The residue to find first on this target is a phenylalanine halfway along one of its helices. It is broad, greasy and aromatic, and all three helices of the starting binder rest against it. The target is the TonB system biopolymer transport component from Desulfovibrionaceae, and the sequence shown may be only one domain of it. TonB systems pass energy from the inner membrane to transporters in the outer membrane. Every structure and every binding effect described here is a computational prediction, not a measurement.

Target sequence: MLKTIAICMACFFTWSTHASANDQAKDIHARATRAITEEAASQNQYQNWSDKKEEVSSEIRDLKAMDSWLEFQNTKYAKYIQKQETVIAELQRRKEEAKRISMELEPFLETIVNRLEQFVAQDLPFLSEERNNRIRFLHESLDDYHLSLSEKLRRVFEALQVEMEYDRNVASTNEEMLVDGIPTRVSIFRLGRTALFYQTADGSSAGVWNRQTSTWQPLDATYSTDLSRAREMASRQRSVELITLPVEAVQ

Starting binder, 63 residues: DIVFEFVAALEDIDDDDIEKILKVAIKYYDKAEKSGEINEYLKVVLKYLKKFLESFIDRLQNR

Structure prediction before any mutation:
Amino acid sequence: MLKTIAICMACFFTWSTHASANDQAKDIHARATRAITEEAASQNQYQNWSDKKEEVSSEIRDLKAMDSWLEFQNTKYAKYIQKQETVIAELQRRKEEAKRISMELEPFLETIVNRLEQFVAQDLPFLSEERNNRIRFLHESLDDYHLSLSEKLRRVFEALQVEMEYDRNVASTNEEMLVDGIPTRVSIFRLGRTALFYQTADGSSAGVWNRQTSTWQPLDATYSTDLSRAREMASRQRSVELITLPVEAVQ
Amino acid sequence: DIVFEFVAALEDIDDDDIEKILKVAIKYYDKAEKSGEINEYLKVVLKYLKKFLESFIDRLQNR
Repeated sequence: MLKTIAICMACFFTWSTHASANDQAKDIHARATRAITEEAASQNQYQNWSDKKEEVSSEIRDLKAMDSWLEFQNTKYAKYIQKQETVIAELQRRKEEAKRISMELEPFLETIVNRLEQFVAQDLPFLSEERNNRIRFLHESLDDYHLSLSEKLRRVFEALQVEMEYDRNVASTNEEMLVDGIPTRVSIFRLGRTALFYQTADGSSAGVWNRQTSTWQPLDATYSTDLSRAREMASRQRSVELITLPVEAVQ
Repeated sequence: DIVFEFVAALEDIDDDDIEKILKVAIKYYDKAEKSGEINEYLKVVLKYLKKFLESFIDRLQNR
């Protein structure tokens, strides 16, 4: 910062040999010198005020810049905090809702398994041991305190999927069953979930399951050839062809 | 096939991520329902299951 100005007093004087003229000349000179000195002092005071004004103005500008920077930072942090609070609130809401859903889901799965059990009990009597074992496994899984909810869901969904696949596939199995009260070796043919047939190993008789009576009904001998063809197609021993078998409405 | 794909999809999901588990379950039941005719009783059970799972997802998504 340039600090102010030394004013050099120039000593200009003229020499006079006349006392009266010398006295006027000295008086004029003294008044002129005093006027110059007073003007120089006034300029210094004005420059000091002007320099001080500029220093204060510079400090005001610096304080305004700092104030603006602080307002910017405060606004930025306030927006950041608000975003963080929103995220925390949503995460807390989802955590509580997930906990409620988990508590509601287990009794719901028990309802689904009970309905599936009723369905299997009312369905065609095929694979009874396997299907009932699967139901029991589901009940045990839902009762397992250490089993995760996702594993319980997976097991229930797998069982439901297996039951849905029975609607779409065919199977032929060999079993022993009572035919007219006599233990007889038979072939069981299942057509999806629509119909269940048996045929004795010797081919002497065949039957179809009647859902209304929960009994086997004799199958007319005219169907024996088609039933044998159906069993061969199911076991991949015959190419696919159209066959005629009696089916009843499913209910 | 569909059962194997469903089991495999669930194995890749964290057991604590209930929303992803529910979405996978709905996706595969939609796929299973579309892939053929299903017994009417079993269809009712599946509709009930799906409706319940969808309501859970809506609650998680605040809908």

That phenylalanine is Phe157. Around it, two stretches of target helix form the site. One offers a nonpolar strip of Ile101, Leu105, Phe108, Ile112 and Phe119, with charged Arg93, Arg94, Glu97 and Glu104 near one end. The other carries Arg154, Phe157, Glu158, Gln161 and Met164. The binder's helix 3 runs along the first strip, helix 1 lies mostly over the second, and helix 2 sits near Ser150, Phe157 and Met164. In each trial, one substitution is made in the working design, the best binder so far. Try to guess the result before reading on.

Trial 1 is E11D, on helix 1. Glu11 has no steady contact with the target. E11D — predicted call: no difference. Asp11 has no steady contact either. The two side chains share a negative charge and differ only in length, so a position that doesn't meet the target probably has little to change. The working design stays as it was.

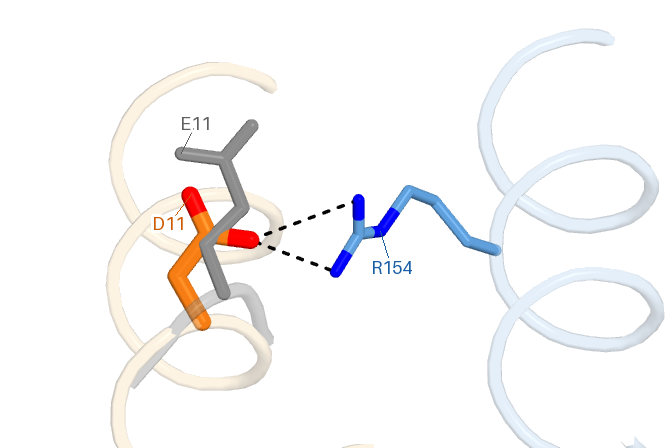
E11D, with the target's Arg154 drawn; the old side chain is gray, the new one orange and the target's residue blue. Each close-up shows one of several predicted models, with close polar atoms joined by dashes; some don't hold up in repeat predictions, and the text doesn't count them.

Trial 2 is Y28F, on helix 2, which removes a hydroxyl and keeps the aromatic ring. Tyr28 makes no steady contact with the target at this stage. Per the model, Y28F probably leaves recognition of the target intact. Phe28 does now touch the target's Phe157, Gln161 and Met164, but the neighboring Tyr29 of the binder loses its packing on Phe157. One contact may simply be standing in for another. The working design is unchanged.

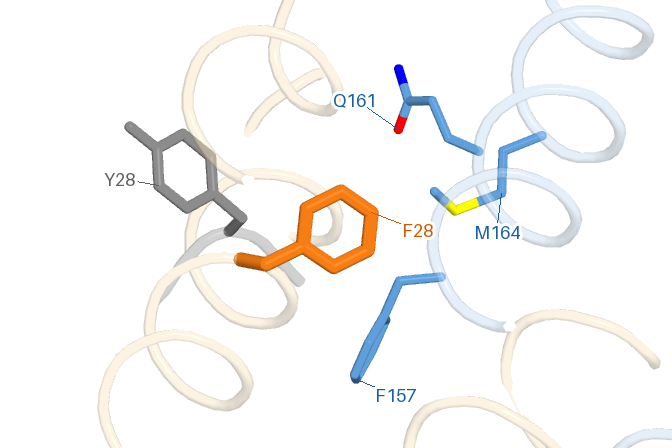
Y28F, with the target's Phe157, Gln161 and Met164 drawn.

Trial 3 is F56S, toward the end of helix 3. Phe56 packs against the target's Ile101, Glu104 and Leu105, and the substitution puts a small polar side chain in place of a large aromatic one. Put simply, F56S is predicted to make this binder stick to the target more tightly. Ser56 keeps only Ile101. Elsewhere in the binder, Phe52 picks up Glu104 and Leu105, and Tyr28 picks up Phe157. A likely reading is that the smaller residue leaves room for Phe52 to cover the same ground. F56S is carried forward, and Ser56 is now part of the working design.

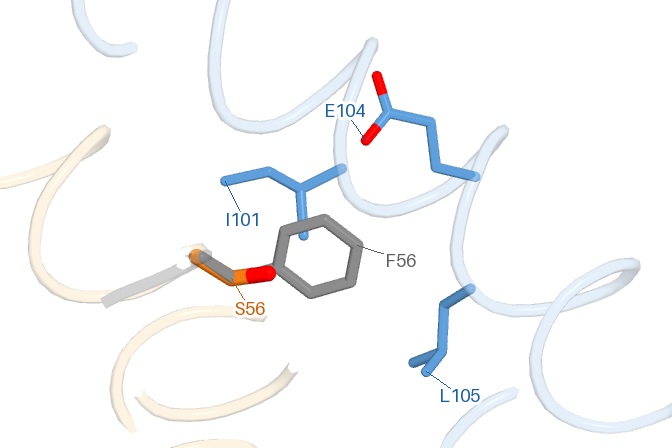
F56S, with the target's Ile101, Glu104 and Leu105 drawn.

Trial 4 is R59P, one turn or so further along helix 3. Arg59 is busy: it forms salt bridges with the target's Glu97 and Glu104, packs on Glu97 and Ile101, and its backbone hydrogen-bonds to Arg93. Predicted binding of this binder to the target, given R59P, drops sharply. The model no longer finds a dependable placement for the binder, so there are no new contacts to read. Proline has no positive charge to offer the two glutamates, which probably accounts for at least part of the loss. The substitution is dropped.

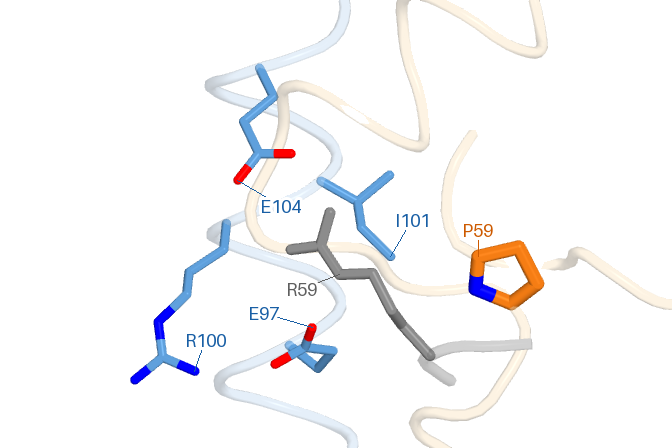
R59P, laid onto the earlier design's pose, with the target's Glu97, Arg100, Ile101 and Glu104 drawn.

Trial 5 is L60D, right beside it. Leu60 packs on the target's Glu97, Ala98 and Ile101, and its backbone hydrogen-bonds to Arg93. L60D — predicted call: far worse. Again the binder has no reliable position on the target. Aspartate brings a negative charge to a spot where leucine met Ala98, Ile101 and the already negative Glu97, and that is probably a poor exchange. The working design keeps Leu60.

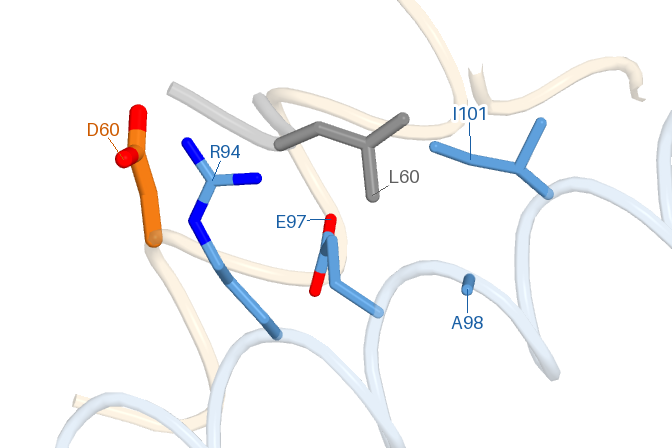
L60D, laid onto the earlier design's pose, with the target's Arg94, Glu97, Ala98 and Ile101 drawn.

Trial 6 returns to Y28F, now in the design that carries Ser56. This time Tyr28 already packs on the target's Phe157. Per the model, Y28F probably leaves recognition of the target intact, as it did before. Phe28 still packs on Phe157, while the backbone of the binder's Glu37 loses a hydrogen bond to Arg168. The aromatic ring appears to be what meets the target here, and the hydroxyl seems dispensable. The working design stays with Tyr28.

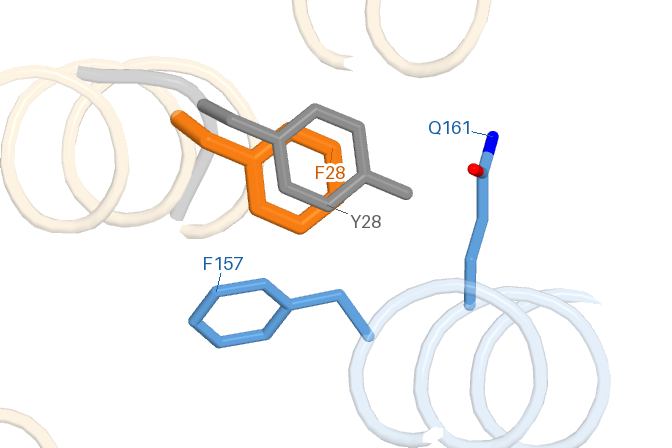
Y28F in the design carrying Ser56, with the target's Phe157 and Gln161 drawn.

Trial 7 is Y41D, near the start of helix 3. Tyr41 packs on the target's Phe119, and the substitution trades an aromatic ring for a short, charged side chain. Put simply, Y41D is predicted to make this binder stick to the target just as before. Asp41 still touches Phe119. The contacts don't say why so large a change in chemistry costs nothing; perhaps the ring was contributing little. Tyr41 remains in the working design.

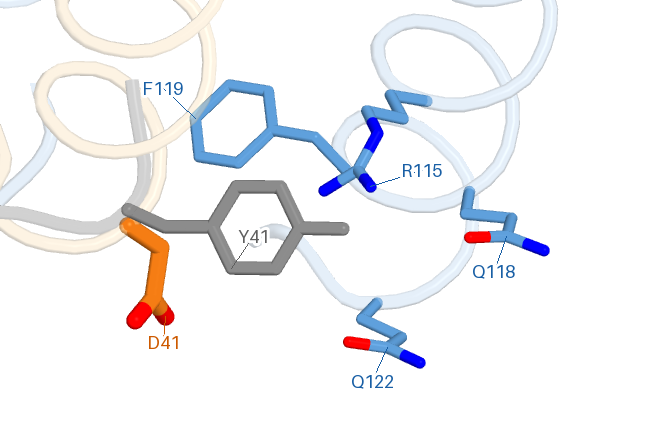
Y41D, with the target's Arg115, Gln118, Phe119 and Gln122 drawn.

Trial 8 is V3A, near the start of helix 1. Val3 packs on the target's Glu158 and Gln161. Predicted binding of this binder to the target, given V3A, stays level. Ala3 keeps Gln161 and gives up Glu158, as a shorter side chain might. Since both target residues are polar, the small nonpolar contact lost was probably worth little. Val3 stays.

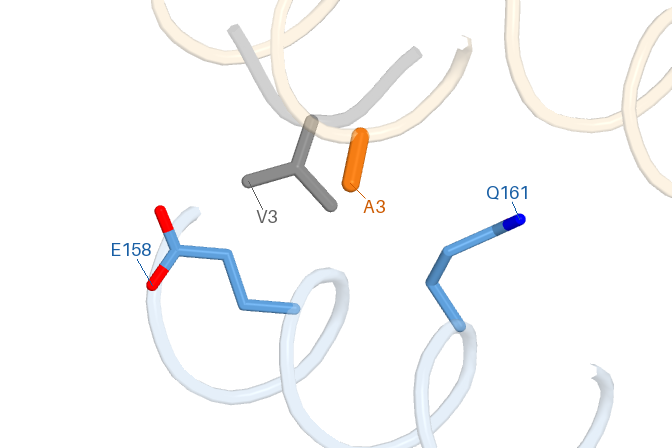
V3A, with the target's Glu158 and Gln161 drawn.

Trial 9 is L46K, in the middle of helix 3. Leu46 packs on the target's Leu160 and Met164, both nonpolar. L46K — predicted call: far worse. The model cannot settle the binder on the target at all. Lysine's positive charge is probably costly to bury against nonpolar neighbors. The working design keeps Leu46.

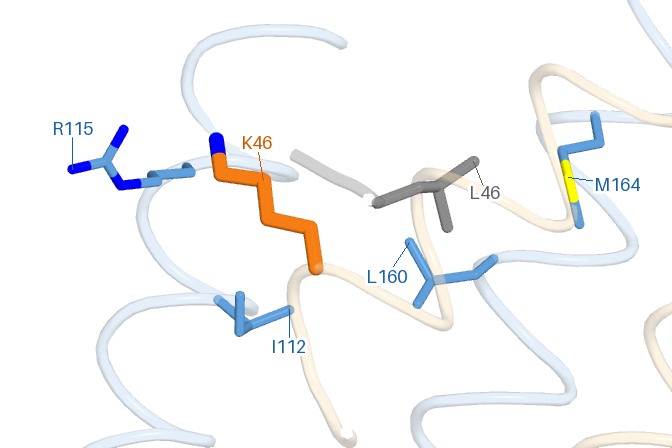
L46K, laid onto the earlier design's pose, with the target's Ile112, Arg115, Leu160 and Met164 drawn.

Trial 10 is R59H, a second look at position 59. Arg59 still holds its salt bridges with the target's Glu97 and Glu104, its packing on Glu97 and Ile101, and its backbone hydrogen bond to Arg93. Per the model, R59H probably impairs recognition of the target, and by a large margin. His59 packs on Glu97 and does nothing else. The backbones of the binder's Ala32 and Glu37 also lose their hydrogen bonds to Arg168. Histidine is shorter than arginine and mostly uncharged at neutral pH, so it is probably a weak partner for two glutamates. Arg59 stays.

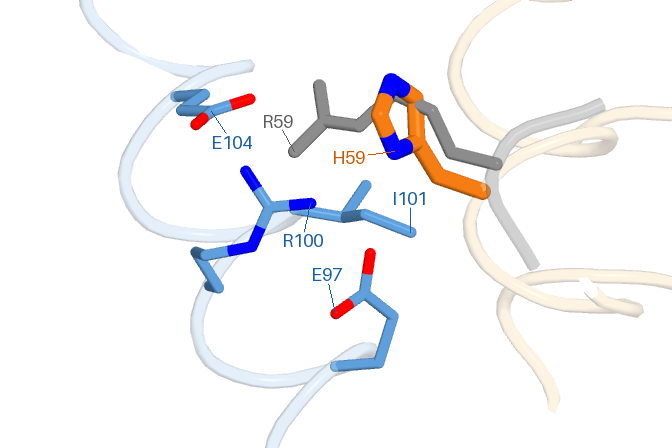
R59H, with the target's Glu97, Arg100, Ile101 and Glu104 drawn.

Trial 11 is V7F, on helix 1. Val7 packs on the target's Arg154. Put simply, V7F is predicted to make this binder stick to the target just as before. Phe7 touches Glu158 in place of Arg154. Elsewhere, the binder's Asp15 gains a hydrogen bond to Ser148, while Leu46 loses its packing on Leu160. The larger ring finds no additional nonpolar partner, which may be why its size brings no benefit. The working design is unchanged.

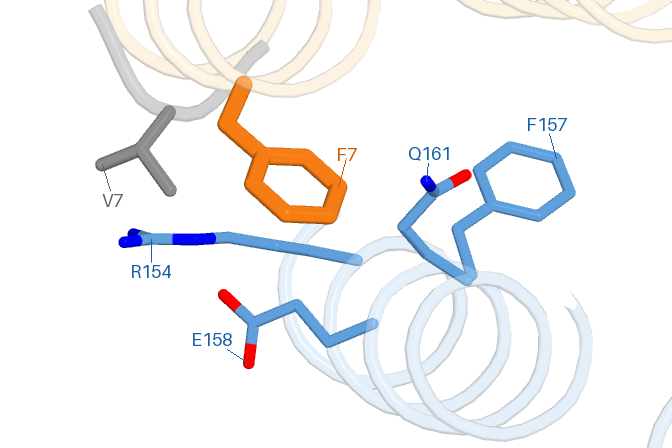
V7F, with the target's Arg154, Phe157, Glu158 and Gln161 drawn.

Trial 12 is E19Y, at the start of helix 2. Glu19 forms a salt bridge with the target's Arg94. Predicted binding of this binder to the target, given E19Y, stays level. Tyr19 has no steady contact, so the salt bridge is gone. Asp15 gains a hydrogen bond to Ser148, and the backbone of Ser35 gains one to Arg168 as those from Ala32 and Glu37 disappear. This salt bridge was probably contributing little, or the other shifts make up for it. Glu19 stays.

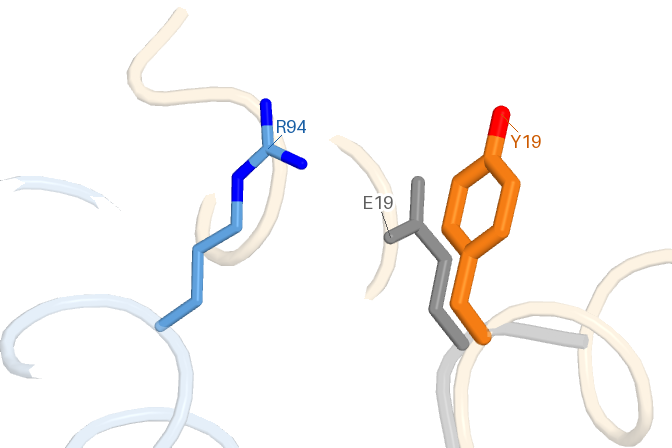
E19Y, with the target's Arg94 drawn.

Trial 13 is L49M, on helix 3. Leu49 packs on the target's Phe108. L49M — predicted call: far better. Met49 reaches Phe108, Leu109 and Ile112. On helix 1, Ile2 and Val3 gain packing on Phe157, and Leu10 gains Ser150. There are losses too: Asp15's hydrogen bond to Ser150, the one from Ala32's backbone to Arg168, and Asn39's contact with Arg193. Methionine is nonpolar like leucine but longer and more flexible, which probably helps it meet more of this greasy strip. L49M is carried forward, so the working design now holds Ser56 and Met49.

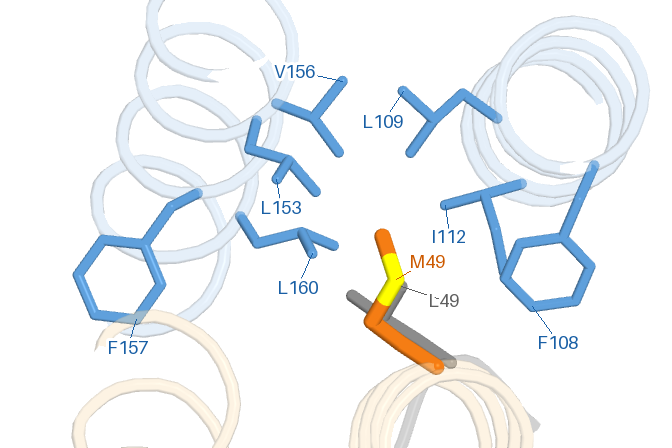
L49M, with the target's Phe108, Leu109, Ile112, Leu153, Val156, Phe157 and Leu160 drawn.

Trial 14 is L46M, the same exchange one turn earlier on the helix. Leu46 packs on the target's Met164. Per the model, L46M probably leaves recognition of the target intact. Met46 touches Leu160 as well as Met164, and the backbone of Leu60 gains a hydrogen bond to Arg94. Arg59 also no longer sits close to the like-charged Arg100. The contacts look slightly richer, yet they don't explain why no gain follows. What persists is a nonpolar side chain at this position. Leu46 stays.

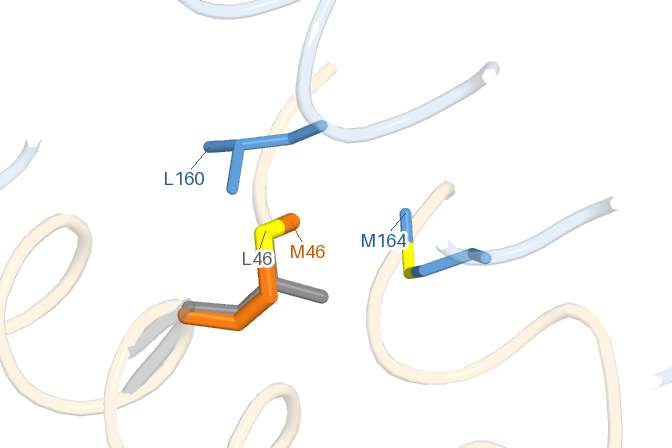
L46M, with the target's Leu160 and Met164 drawn.

Trial 15 is V3W, at a position already seen with alanine. Val3 now packs on the target's Phe157, Glu158 and Gln161. Put simply, V3W is predicted to make this binder stick to the target less tightly. Trp3 packs on Arg154, Phe157 and Glu158, and its backbone hydrogen-bonds to Gln161. Asp15 and Asn39 gain contacts with Ser148's neighbor Ser150 and with Arg193, while Ile2 loses Gln161. The contact list alone would not predict a loss; tryptophan's bulk is probably awkward where small side chains suffice. Val3 stays.

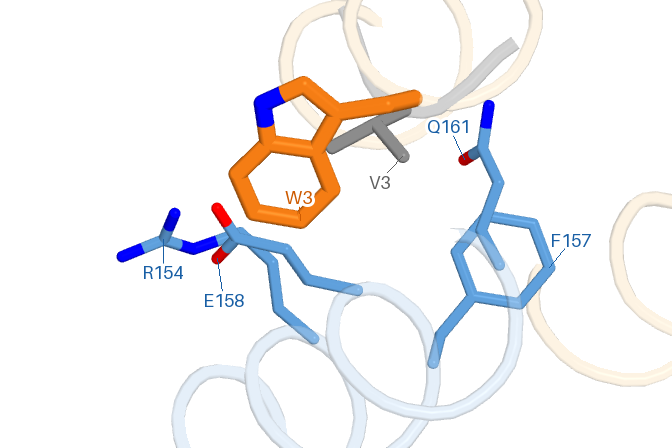
V3W, with the target's Arg154, Phe157, Glu158 and Gln161 drawn.

Trial 16 is V45T, on helix 3. Val45 packs on the target's Ile112. Predicted binding of this binder to the target, given V45T, stays level. Thr45 keeps Ile112 and adds a hydrogen bond to Arg115. The two side chains are nearly the same size, so the packing probably survives, and the added polar contact seems to earn nothing overall. Val45 stays.

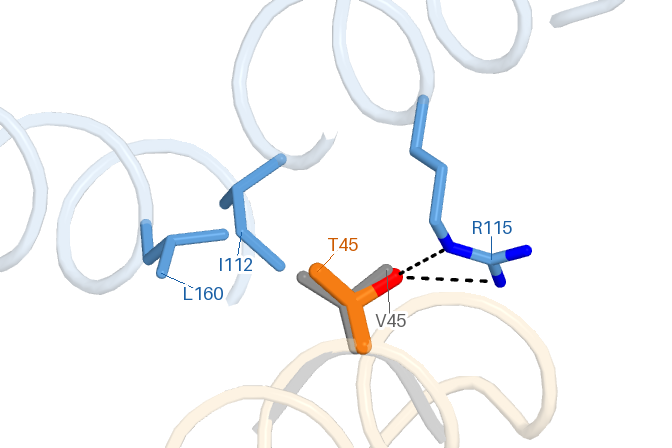
V45T, with the target's Ile112, Arg115 and Leu160 drawn.

The best design overall is therefore the one reached with L49M, which also carries F56S. It is predicted to bind far better than the starting binder.

Final design: DIVFEFVAALEDIDDDDIEKILKVAIKYYDKAEKSGEINEYLKVVLKYMKKFLESSIDRLQNR

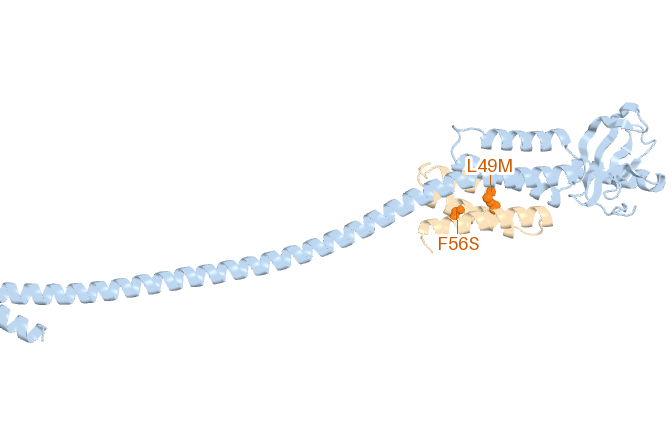
The whole final complex, with the target in pale blue, the binder in pale orange and the side chains that differ from the start as orange spheres.

What does this target want from a binder? The predictions favor a third helix that is nonpolar along its middle and positively charged near its end. Position 59 wants arginine facing Glu97 and Glu104; proline and histidine both fare far worse. Position 60 favors leucine beside Ala98 and Ile101, and the aspartate tried there is a large loss. Position 46 needs a nonpolar side chain near Leu160 and Met164: leucine and methionine do equally well, and lysine fails. Position 49 favors methionine over leucine against Phe108, Leu109 and Ile112, the largest gain seen. Position 56 is better as serine than as phenylalanine, perhaps because Phe52 can then cover Glu104 and Leu105.

Other positions are more forgiving. Position 28 accepts tyrosine or phenylalanine near Phe157, and position 45 accepts valine or threonine. Position 3 tolerates valine or alanine but not tryptophan, though alanine was tried before Met49 was in place. Positions 7, 11, 19 and 41 each accept the one substitution tried. The predictions advise against putting charge into the nonpolar stretch of helix 3, giving up the arginine that faces the glutamates, or assuming that a bigger side chain or an extra contact means tighter binding.